# Design review: an antibody Fv against a Bacillaceae HTH cro/C1-type protein

## The starting interface

The starting design was an antibody Fv that sat mainly against the helical N-terminal region of its target, an HTH cro/C1-type domain-containing protein from Bacillaceae. Every structure and effect reported here was computed, not measured.

Target: MSFGNRLKKARERMGLSQKFAAEKLGIKNNTLSSYESDVRQPDLDMLKKISDLYEVSVDYLVNGDNTSSREVAEKAYNDPDFQYAMRSLHGMNQESKEEVLNFIEYIMQRQKGRKPGQRQPNPPRFNKD

Starting design: VH: EVQLVESGGGLVQPGGSLRLSCAASGFTVSNRTMSWVRQAPGKGLEWVATIRNGGGNTYYLDSVKGRFTISRDSSKNTLYLQMNSLRAEDTAVYYCAPLSPMLSDYWGQGTLVTVSS VL: DIQMTQSPSSLSASVGDRVTITCKASQNIDDKLAWYQQKPGKAPKTLIYLATSLETGVPSRFSGSGSGTDFTLTISSLQPEDFATYFCLQLYSNRHTFGQGTKVEIK

Modelled complex:
């Protein structure tokens, strides 16, 4: 799906006409039409306004629909535990970061994989080198 | 024309439960970020909860987290607030609204919740 | 959470006065601020969105200014229908917060 098509779908999902959306963005209708047809691209400031107006992330508009990744990012940003984790990871060396990421992957596989008869993954090793 | 009608308020004892409804017309509830805002008698506005459009991530005022649940039903075009373990300080008029940085939005007329012995 | 400190908590003014209400955020919220008017017994009504943009149907005597942390709502010439309570709201985070409100009363 193209960038212009994602813009159009996001606008239509909000129930906004092209004319009304252009007025709210402070641009001409034909300018918004050119964005939706991929003839022109909005600059970063306009993209932020579009993100606010359509209530979608800039990441979605630029990179496409990864609803799981977008939801995870938004949820994580507002989560105090995520904020703690990011500050902690910022202070870690690369080897320690890799160990943390391996443990996260282990936990995620445990949570996903539980069905009757399904084998649980082994925990990652933490004492590397 | 956009309309929002809150309902389900009433008198309830502390520790009790209520479910508020917000019936919407003129737009699709699941396509908008929707919020509950409350106002205690004679007091200011207080944001209570938000449910994001699309994936439906939820956010809560700290004092209601774990007790209140915001949800929606797309088939009925209705937003809900399930309120459990109610306290006297939850007494307020409750409004629903699609809050947005850029779209100024419609508010209902509110529904009164009174939590009293 | 982002605190919104609104000043004053109340004011008295006469018809024709210039009224200024301020709102200060505890951190940068860019322009993600809205101003609301509320009359007794009524739901709030939007005046200003994105800090400076006038909502459709709102009289031009209302204006908003500011960005970042410091925001101002101005009524250039107060009218009888403007006696109400005014609120700011930050919409920068998904955990929204209101200012405590400013009651504008007739002098």
């Amino acid at each position: 799906m193209s960038f212009g098509n994602r813009l159009k779908k996001a606008r239509e999902r909000m129930g906004l006409s092209q004319k009304f959306a252009a007025e709210k963005l402070g641009i001409k209708n034909n300018t918004l039409s050119s964005y939706e047809s991929d003839v022109r691209q909005p600059d970063l400031d306009m993209l932020k306004k579009i993100s606010d107006l359509y209530e979608v992330s800039v990441d979605y508009l630029v990179n496409g629909d990864n609803t799981s990744s977008r939801e995870v990012a938004e949820k994580a940003y507002n989560d105090p535990d995520f904020q703690y984790a990011m500050r902690s990871l910022h202070g870690m060396n690369q080897e320690s970061k890799e160990e943390v990421l391996n443990f996260i992957e282990y936990i995620m596989q445990r949570q996903k994989g539980r069905k009757p008869g399904q084998r649980q993954p082994n925990p990652p090793r933490f004492n590397k080198d | 024309e956009v309309q929002l009608v809150e309902s389900g308020g009433g008198l309830v004892q502390p520790g009790g439960s209520l479910r508020l409804s917000c019936a919407a017309s003129g737009f699709t509830v699941s396509n908008r970020t929707m919020s509950w805002v409350r106002q205690a008698p004679g007091k200011g506005l207080e944001w209570v909860a938000t449910i994001r459009n699309g994936g439906g991530n939820t956010y809560y005022l700290d004092s209601v987290k774990g007790r209140f649940t915001i949800s929606r039903d797309s088939s009925k075009n209705t937003l809900y607030l399930q309120m459990n373990s109610l306290r006297a300080e939850d007494t307020a008029v409750y409004y629903c609204a699609p809050l947005s940085p850029m779209l100024s939005d419609y508010w209902g007329q509110g529904t009164l919740v009174t939590v009293s012995s | 959470d982002i605190q919104m400190t609104q000043s004053p908590s109340s004011l008295s003014a006469s018809v024709g006065d210039r009224v200024t209400i301020t709102c200060k955020a505890s951190q940068n919220i860019d322009d993600k601020l809205a101003w609301y008017q509320q009359k007794p017994g009524k739901a709030p009504k939007t005046l200003i969105y994105l800090a400076t943009s006038l909502e459709t149907g709102v009289p031009s005597r209302f204006s908003g200014s500011g960005s970042g942390t410091d925001f101002t709502l101005t009524i250039s010439s107060l009218q009888p229908e403007d006696f109400a309570t005014y609120f700011c709201l930050q919409l920068y985070s998904n955990r929204h917060t209101f200012g405590q409100g400013t009651k504008v009363e007739i002098k």

Binder residues are marked HC (heavy chain) or LC (light chain), and all others belong to the target. Numbering is sequential along each chain.

In CDR-H1, HC Asn31 hydrogen-bonded to the backbone of Arg13, and HC Arg32 lay against Met14 and formed a salt bridge with Glu55. That loop glutamate also made hydrogen bonds with HC Thr33 and, through its backbone, HC Arg52. In CDR-H3, HC Pro101, Met102 and Leu103 together covered the target's Phe20, Lys24, Asp52 and Leu53. LC Lys32 paired with Asp52, although the like-charged LC Asp31 was close by, while LC Tyr49 and LC Glu55 held the target's Lys24.

## CDR-H1 and the target's Glu55

HC R32K was predicted to make the Fv bind worse. Arginine had touched Met14 while pairing with Glu55, and with lysine the complex could not be placed confidently. Charge alone was apparently insufficient, perhaps because arginine's broad, flat guanidinium group serves packing and pairing at once. The starting design remained the current lead.

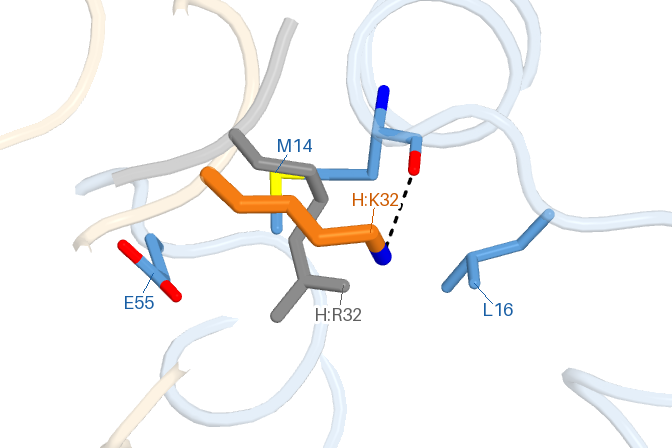
HC R32K near the target's Met14, Leu16 and Glu55, with the old side chain gray, the new one orange and target residues blue. Each close-up shows one of several predicted models, with close polar atoms joined by dashes; the text counts only contacts that most of the models share.

## CDR-H2 and the CDR3 loops

The combination HC G54M + HC N57W + LC N94Y was affinity-neutral in the prediction. HC Gly54 and HC Asn57 had only grazed Arg13 and Glu74, respectively. In a shifted pose, the new methionine rested on Val56 and Tyr60 and the tryptophan on Val72, while LC position 94 still had no lasting contact. The added hydrophobic packing brought no net gain, and the edits were not kept.

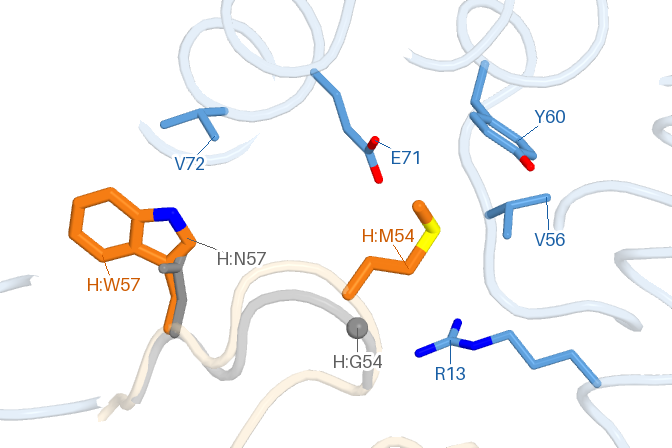
HC G54M and HC N57W with the target's Arg13, Val56, Tyr60 and Val72, the old binder overlaid on the new pose.

With HC G55A, the Fv was expected to bind much as before. Glycine had made no consistent contact, whereas alanine reached Glu71. A methyl group against a charged side chain probably offers little, and the current lead stood.

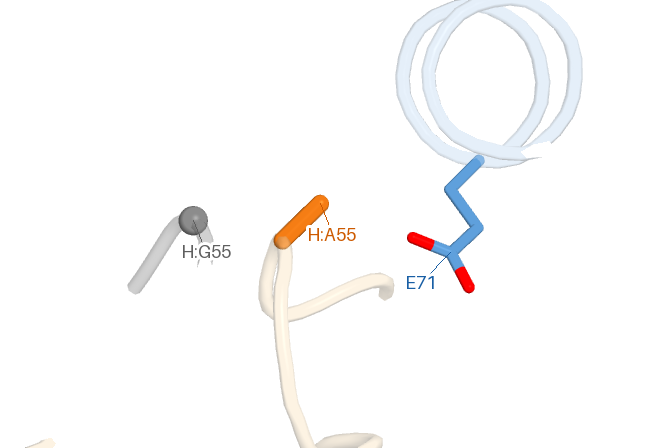
HC G55A beside the target's Glu71.

When CDR-H3 was modified by HC L103I, predicted affinity held steady. Leucine had packed against Phe20 and Leu53. Isoleucine kept Leu53 and, as the pose moved, exchanged Phe20 for Leu16. This hydrophobic patch seemed to accept either aliphatic shape, and leucine stayed.

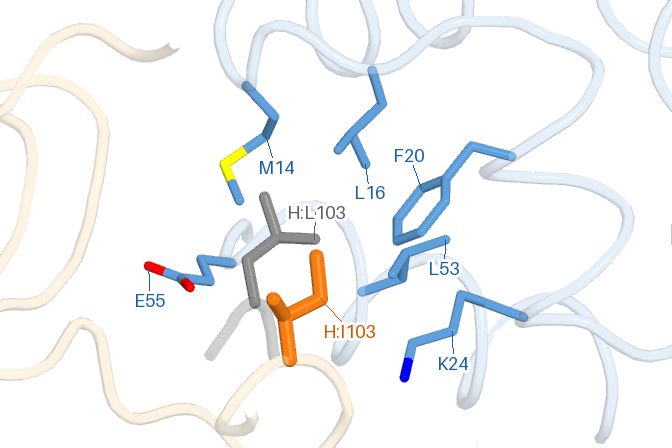
HC L103I among the target's Leu16, Phe20 and Leu53.

HC G56E + LC N94Y + LC H96L gave an improved binder in the prediction. None of the original residues had a stable contact. Afterwards the pose shifted, yet the only contact from the three was a light touch of LC Tyr94 on Arg125, in the target's C-terminal tail. That hardly explains the gain, and no single edit can be credited. All three were carried forward as the current lead.

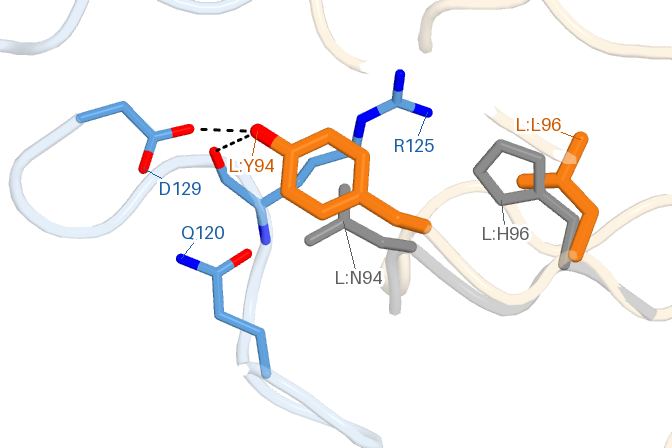
LC N94Y and LC H96L with the target's Gln120, Arg125 and Asp129, the old binder overlaid on the new pose.

## Around the target's C-terminal tail

LC S93E, in CDR-L3, was computed to be neutral for binding. The pose changed, but neither serine nor glutamate engaged the target persistently, so the added charge apparently had no partner. The edit was dropped.

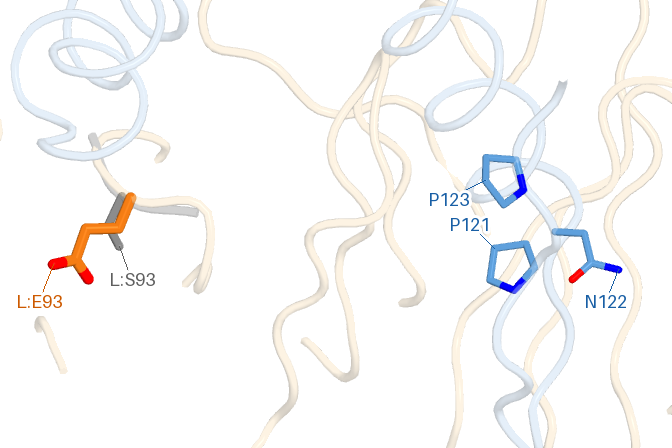
LC S93E near the target's Pro121, Asn122 and Pro123.

HC Y59R, in CDR-H2, was predicted to make the Fv bind far worse. The tyrosine had no steady hold on the target, yet the arginine design had no reliable pose, so lost contacts do not account for the result. The aromatic ring may have supported the binder's own loops, and it was retained.

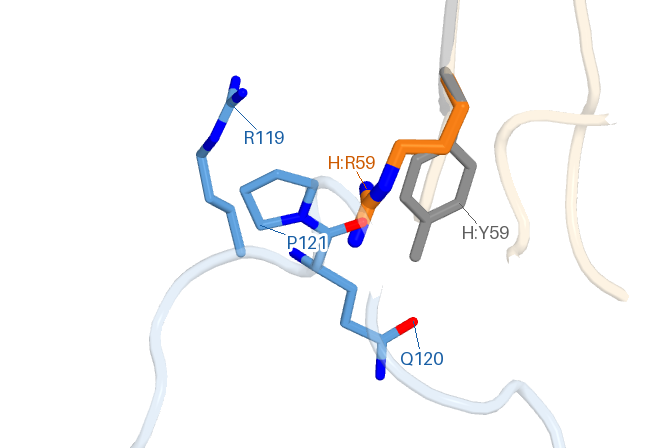
HC Y59R laid onto the earlier pose, near the target's Arg119, Gln120 and Pro121.

HC N57W, now on its own, was an affinity-enhancing change in the model. Neither asparagine nor tryptophan made lasting contact here, but the pose shifted and the tail became engaged elsewhere. HC Thr33 packed against Phe126, HC Tyr59 met Pro124, and LC Asp30 formed a salt bridge with Arg125. The benefit therefore seemed indirect. It may also have depended on context, since the same edit had been part of a neutral combination on the starting design. This design became the current lead.

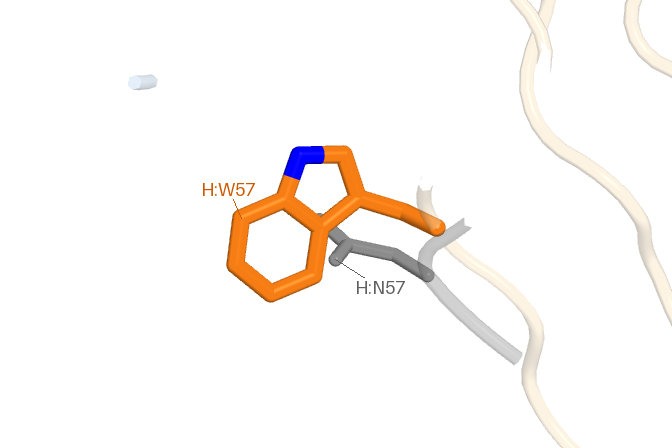
HC N57W, with no target residue close enough to be drawn.

## CDR-H3 against the helical face

With HC S100W, the Fv was expected to bind far less avidly. Serine had nestled against the target's Glu55 and hydrogen-bonded to it, while tryptophan left the complex without a dependable pose. An indole ring was probably too bulky for this polar spot, and the edit was rejected.

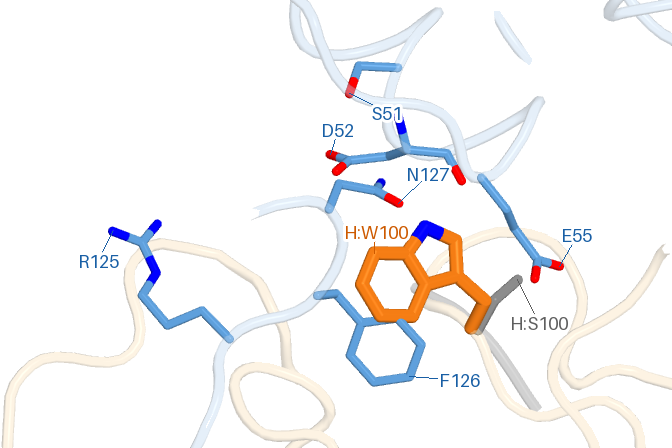
HC S100W laid onto the earlier pose, near the target's Asp52, Glu55 and Phe126.

On introducing HC L103F, predicted affinity fell sharply. Leucine had sat on Phe20 and Leu53, and no convincing arrangement emerged for phenylalanine. Since isoleucine had been tolerated in the starting design, the patch likely had room for a branched aliphatic group but not a larger, rigid ring. The current lead was unchanged.

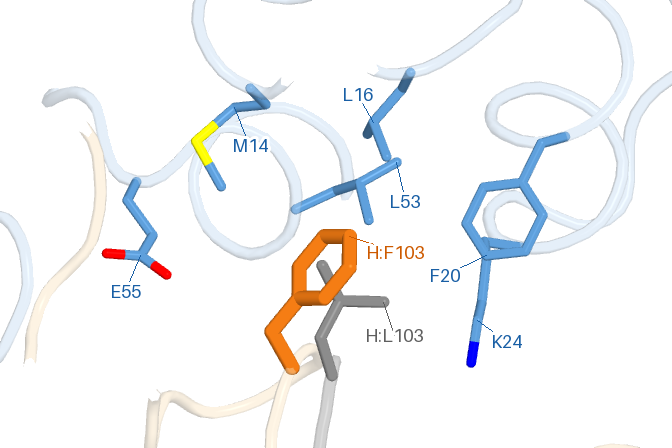
HC L103F among the target's Leu16, Phe20 and Leu53.

## CDR-L3 and the tail

The modelled verdict on LC L96W was a severely impaired binder. In the current lead, LC Leu96 packed against Phe126, but tryptophan kept no contact as the pose shifted. HC Thr33 lost Phe126, HC Tyr59 lost Pro124, and a salt bridge between HC Arg52 and Asp129 broke. A new contact between HC Trp57 and Lys75 did not compensate. The large ring may have crowded out the tail, and leucine was kept.

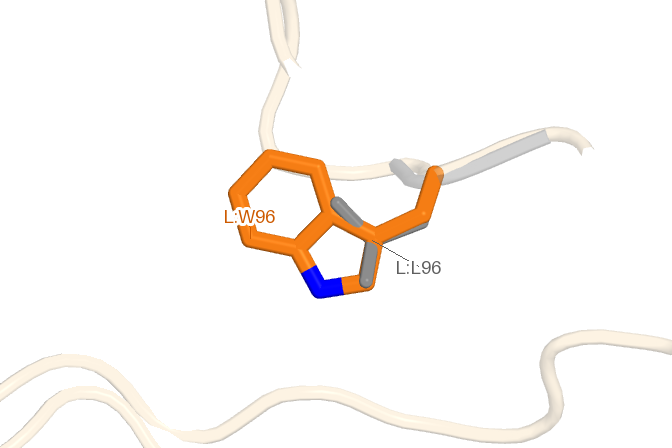
LC L96W, with the old binder overlaid on the new pose and no target residue near enough to be drawn.

LC S93G was computed to be strongly destabilizing for binding. By this stage the serine hydrogen-bonded to the backbone of Pro124, and the glycine design could not be positioned with confidence. Loss of the hydroxyl, or a looser loop, could explain this. The edit was not adopted.

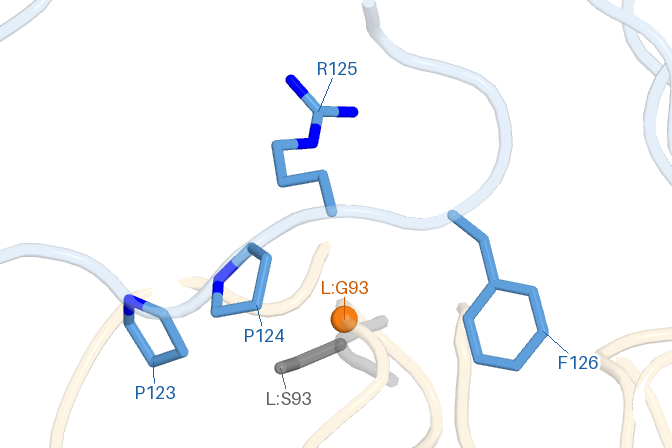
LC S93G laid onto the earlier pose, beside the target's Pro123, Pro124, Arg125 and Phe126.

LC S93L was predicted to make the Fv bind much worse. Leucine could not supply the hydrogen bond to Pro124 and found no substitute. The pose moved, and the tail contacts of HC Thr33, HC Arg52 and HC Tyr59 disappeared. The serine seemed to matter once it helped anchor the tail, which would also explain why glutamate had been tolerated before that bond formed. Serine stayed.

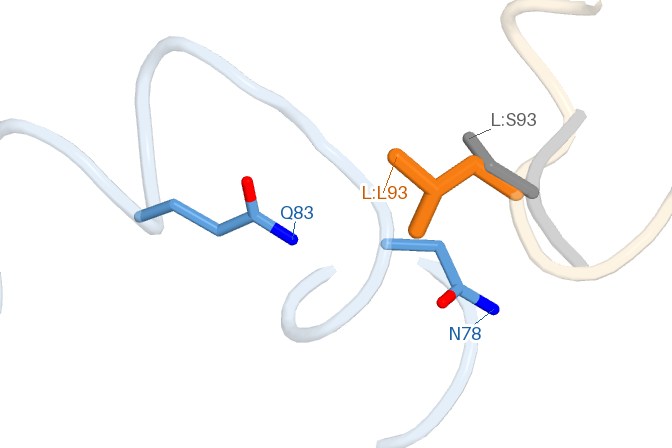
LC S93L with the target's Asn78 and Gln83, the old binder overlaid on the new pose.

## The target's Asp52 to Glu55 segment

HC S100N was predicted to be an affinity-enhancing edit. Asparagine preserved serine's hydrogen bond and packing with the target's Glu55 and added hydrogen bonds to the backbone of Asp52 and Leu53. Its compact amide plausibly reached backbone groups beyond serine's range without tryptophan's bulk. In the shifted pose, HC Asn31 gained a backbone hydrogen bond to Arg13, while HC Thr33, HC Arg52 and HC Tyr59 released the tail. Better bonding to the helical region apparently outweighed that loss, and this design became the current lead.

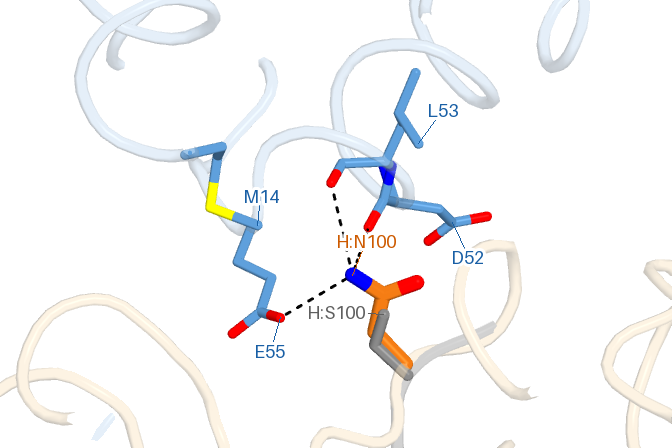
HC S100N with the target's Asp52, Leu53 and Glu55, the old binder overlaid on the new pose.

With HC R32F + HC N100K + LC E55D, the Fv was expected to bind far less tightly. The edits removed the arginine paired with the target's Glu55, replaced the hydrogen-bonding amide, and shortened the acid paired with Lys24. No trustworthy pose resulted. Any of the three could have contributed, and none was kept.

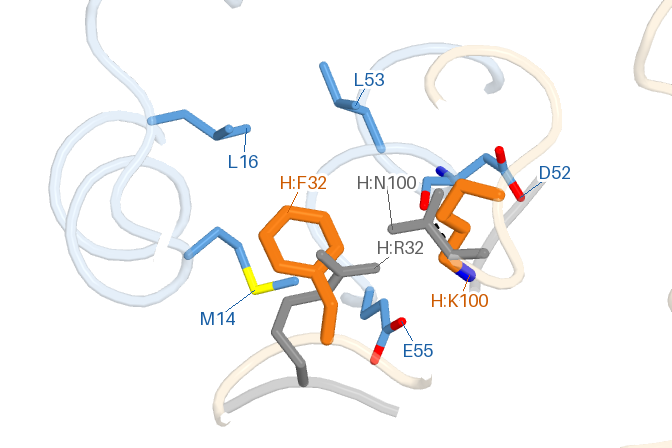
HC R32F and HC N100K near the target's Met14, Asp52, Leu53 and Glu55.

## The resulting design

The best design carried HC G56E + HC N57W + HC S100N + LC N94Y + LC H96L. It was predicted to bind far better than the start, although its modelled interface was only moderately confident.

Final design: VH: EVQLVESGGGLVQPGGSLRLSCAASGFTVSNRTMSWVRQAPGKGLEWVATIRNGGEWTYYLDSVKGRFTISRDSSKNTLYLQMNSLRAEDTAVYYCAPLNPMLSDYWGQGTLVTVSS VL: DIQMTQSPSSLSASVGDRVTITCKASQNIDDKLAWYQQKPGKAPKTLIYLATSLETGVPSRFSGSGSGTDFTLTISSLQPEDFATYFCLQLYSYRLTFGQGTKVEIK

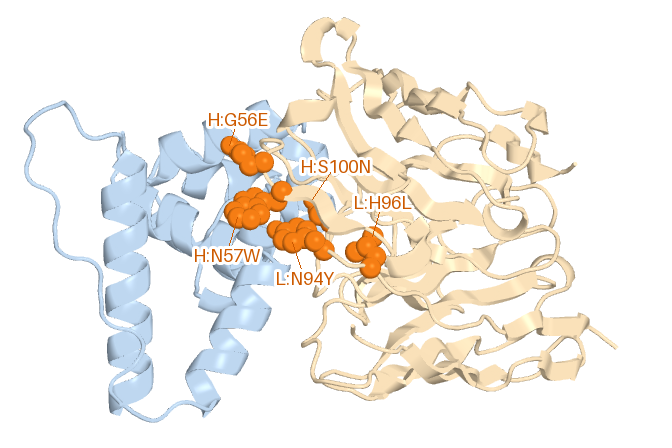
The final complex, with the target pale blue, the binder pale orange and side chains that differ from the start as orange spheres.

## What the target wants from a binder

The predictions favored a polar network around the target's Glu55. It comprised arginine at HC 32, hydrogen bonds from HC Thr33 and HC Asn53, and asparagine at HC 100, which also reached the backbone of Asp52 and Leu53. Beside it, the patch of Leu16, Phe20 and Leu53 suited leucine or isoleucine at HC 103. HC Met102 spread from Lys24 and Leu25 across to Lys49, Asp52 and Leu53.

At the rim, HC Asn31 held Arg13, LC Lys32 paired with Asp52, and LC Tyr49 and LC Glu55 engaged Lys24. These contacts persisted from start to finish but were not tested individually.

The predictions disfavored lysine at HC 32, arginine at HC 59, and large aromatics at HC 100, HC 103 and LC 96. Glycine and leucine at LC 93 also fared badly while the tail was engaged. Those tail contacts came and went with the pose, so the helical face and the target's Glu55 appeared the more dependable surface to build on.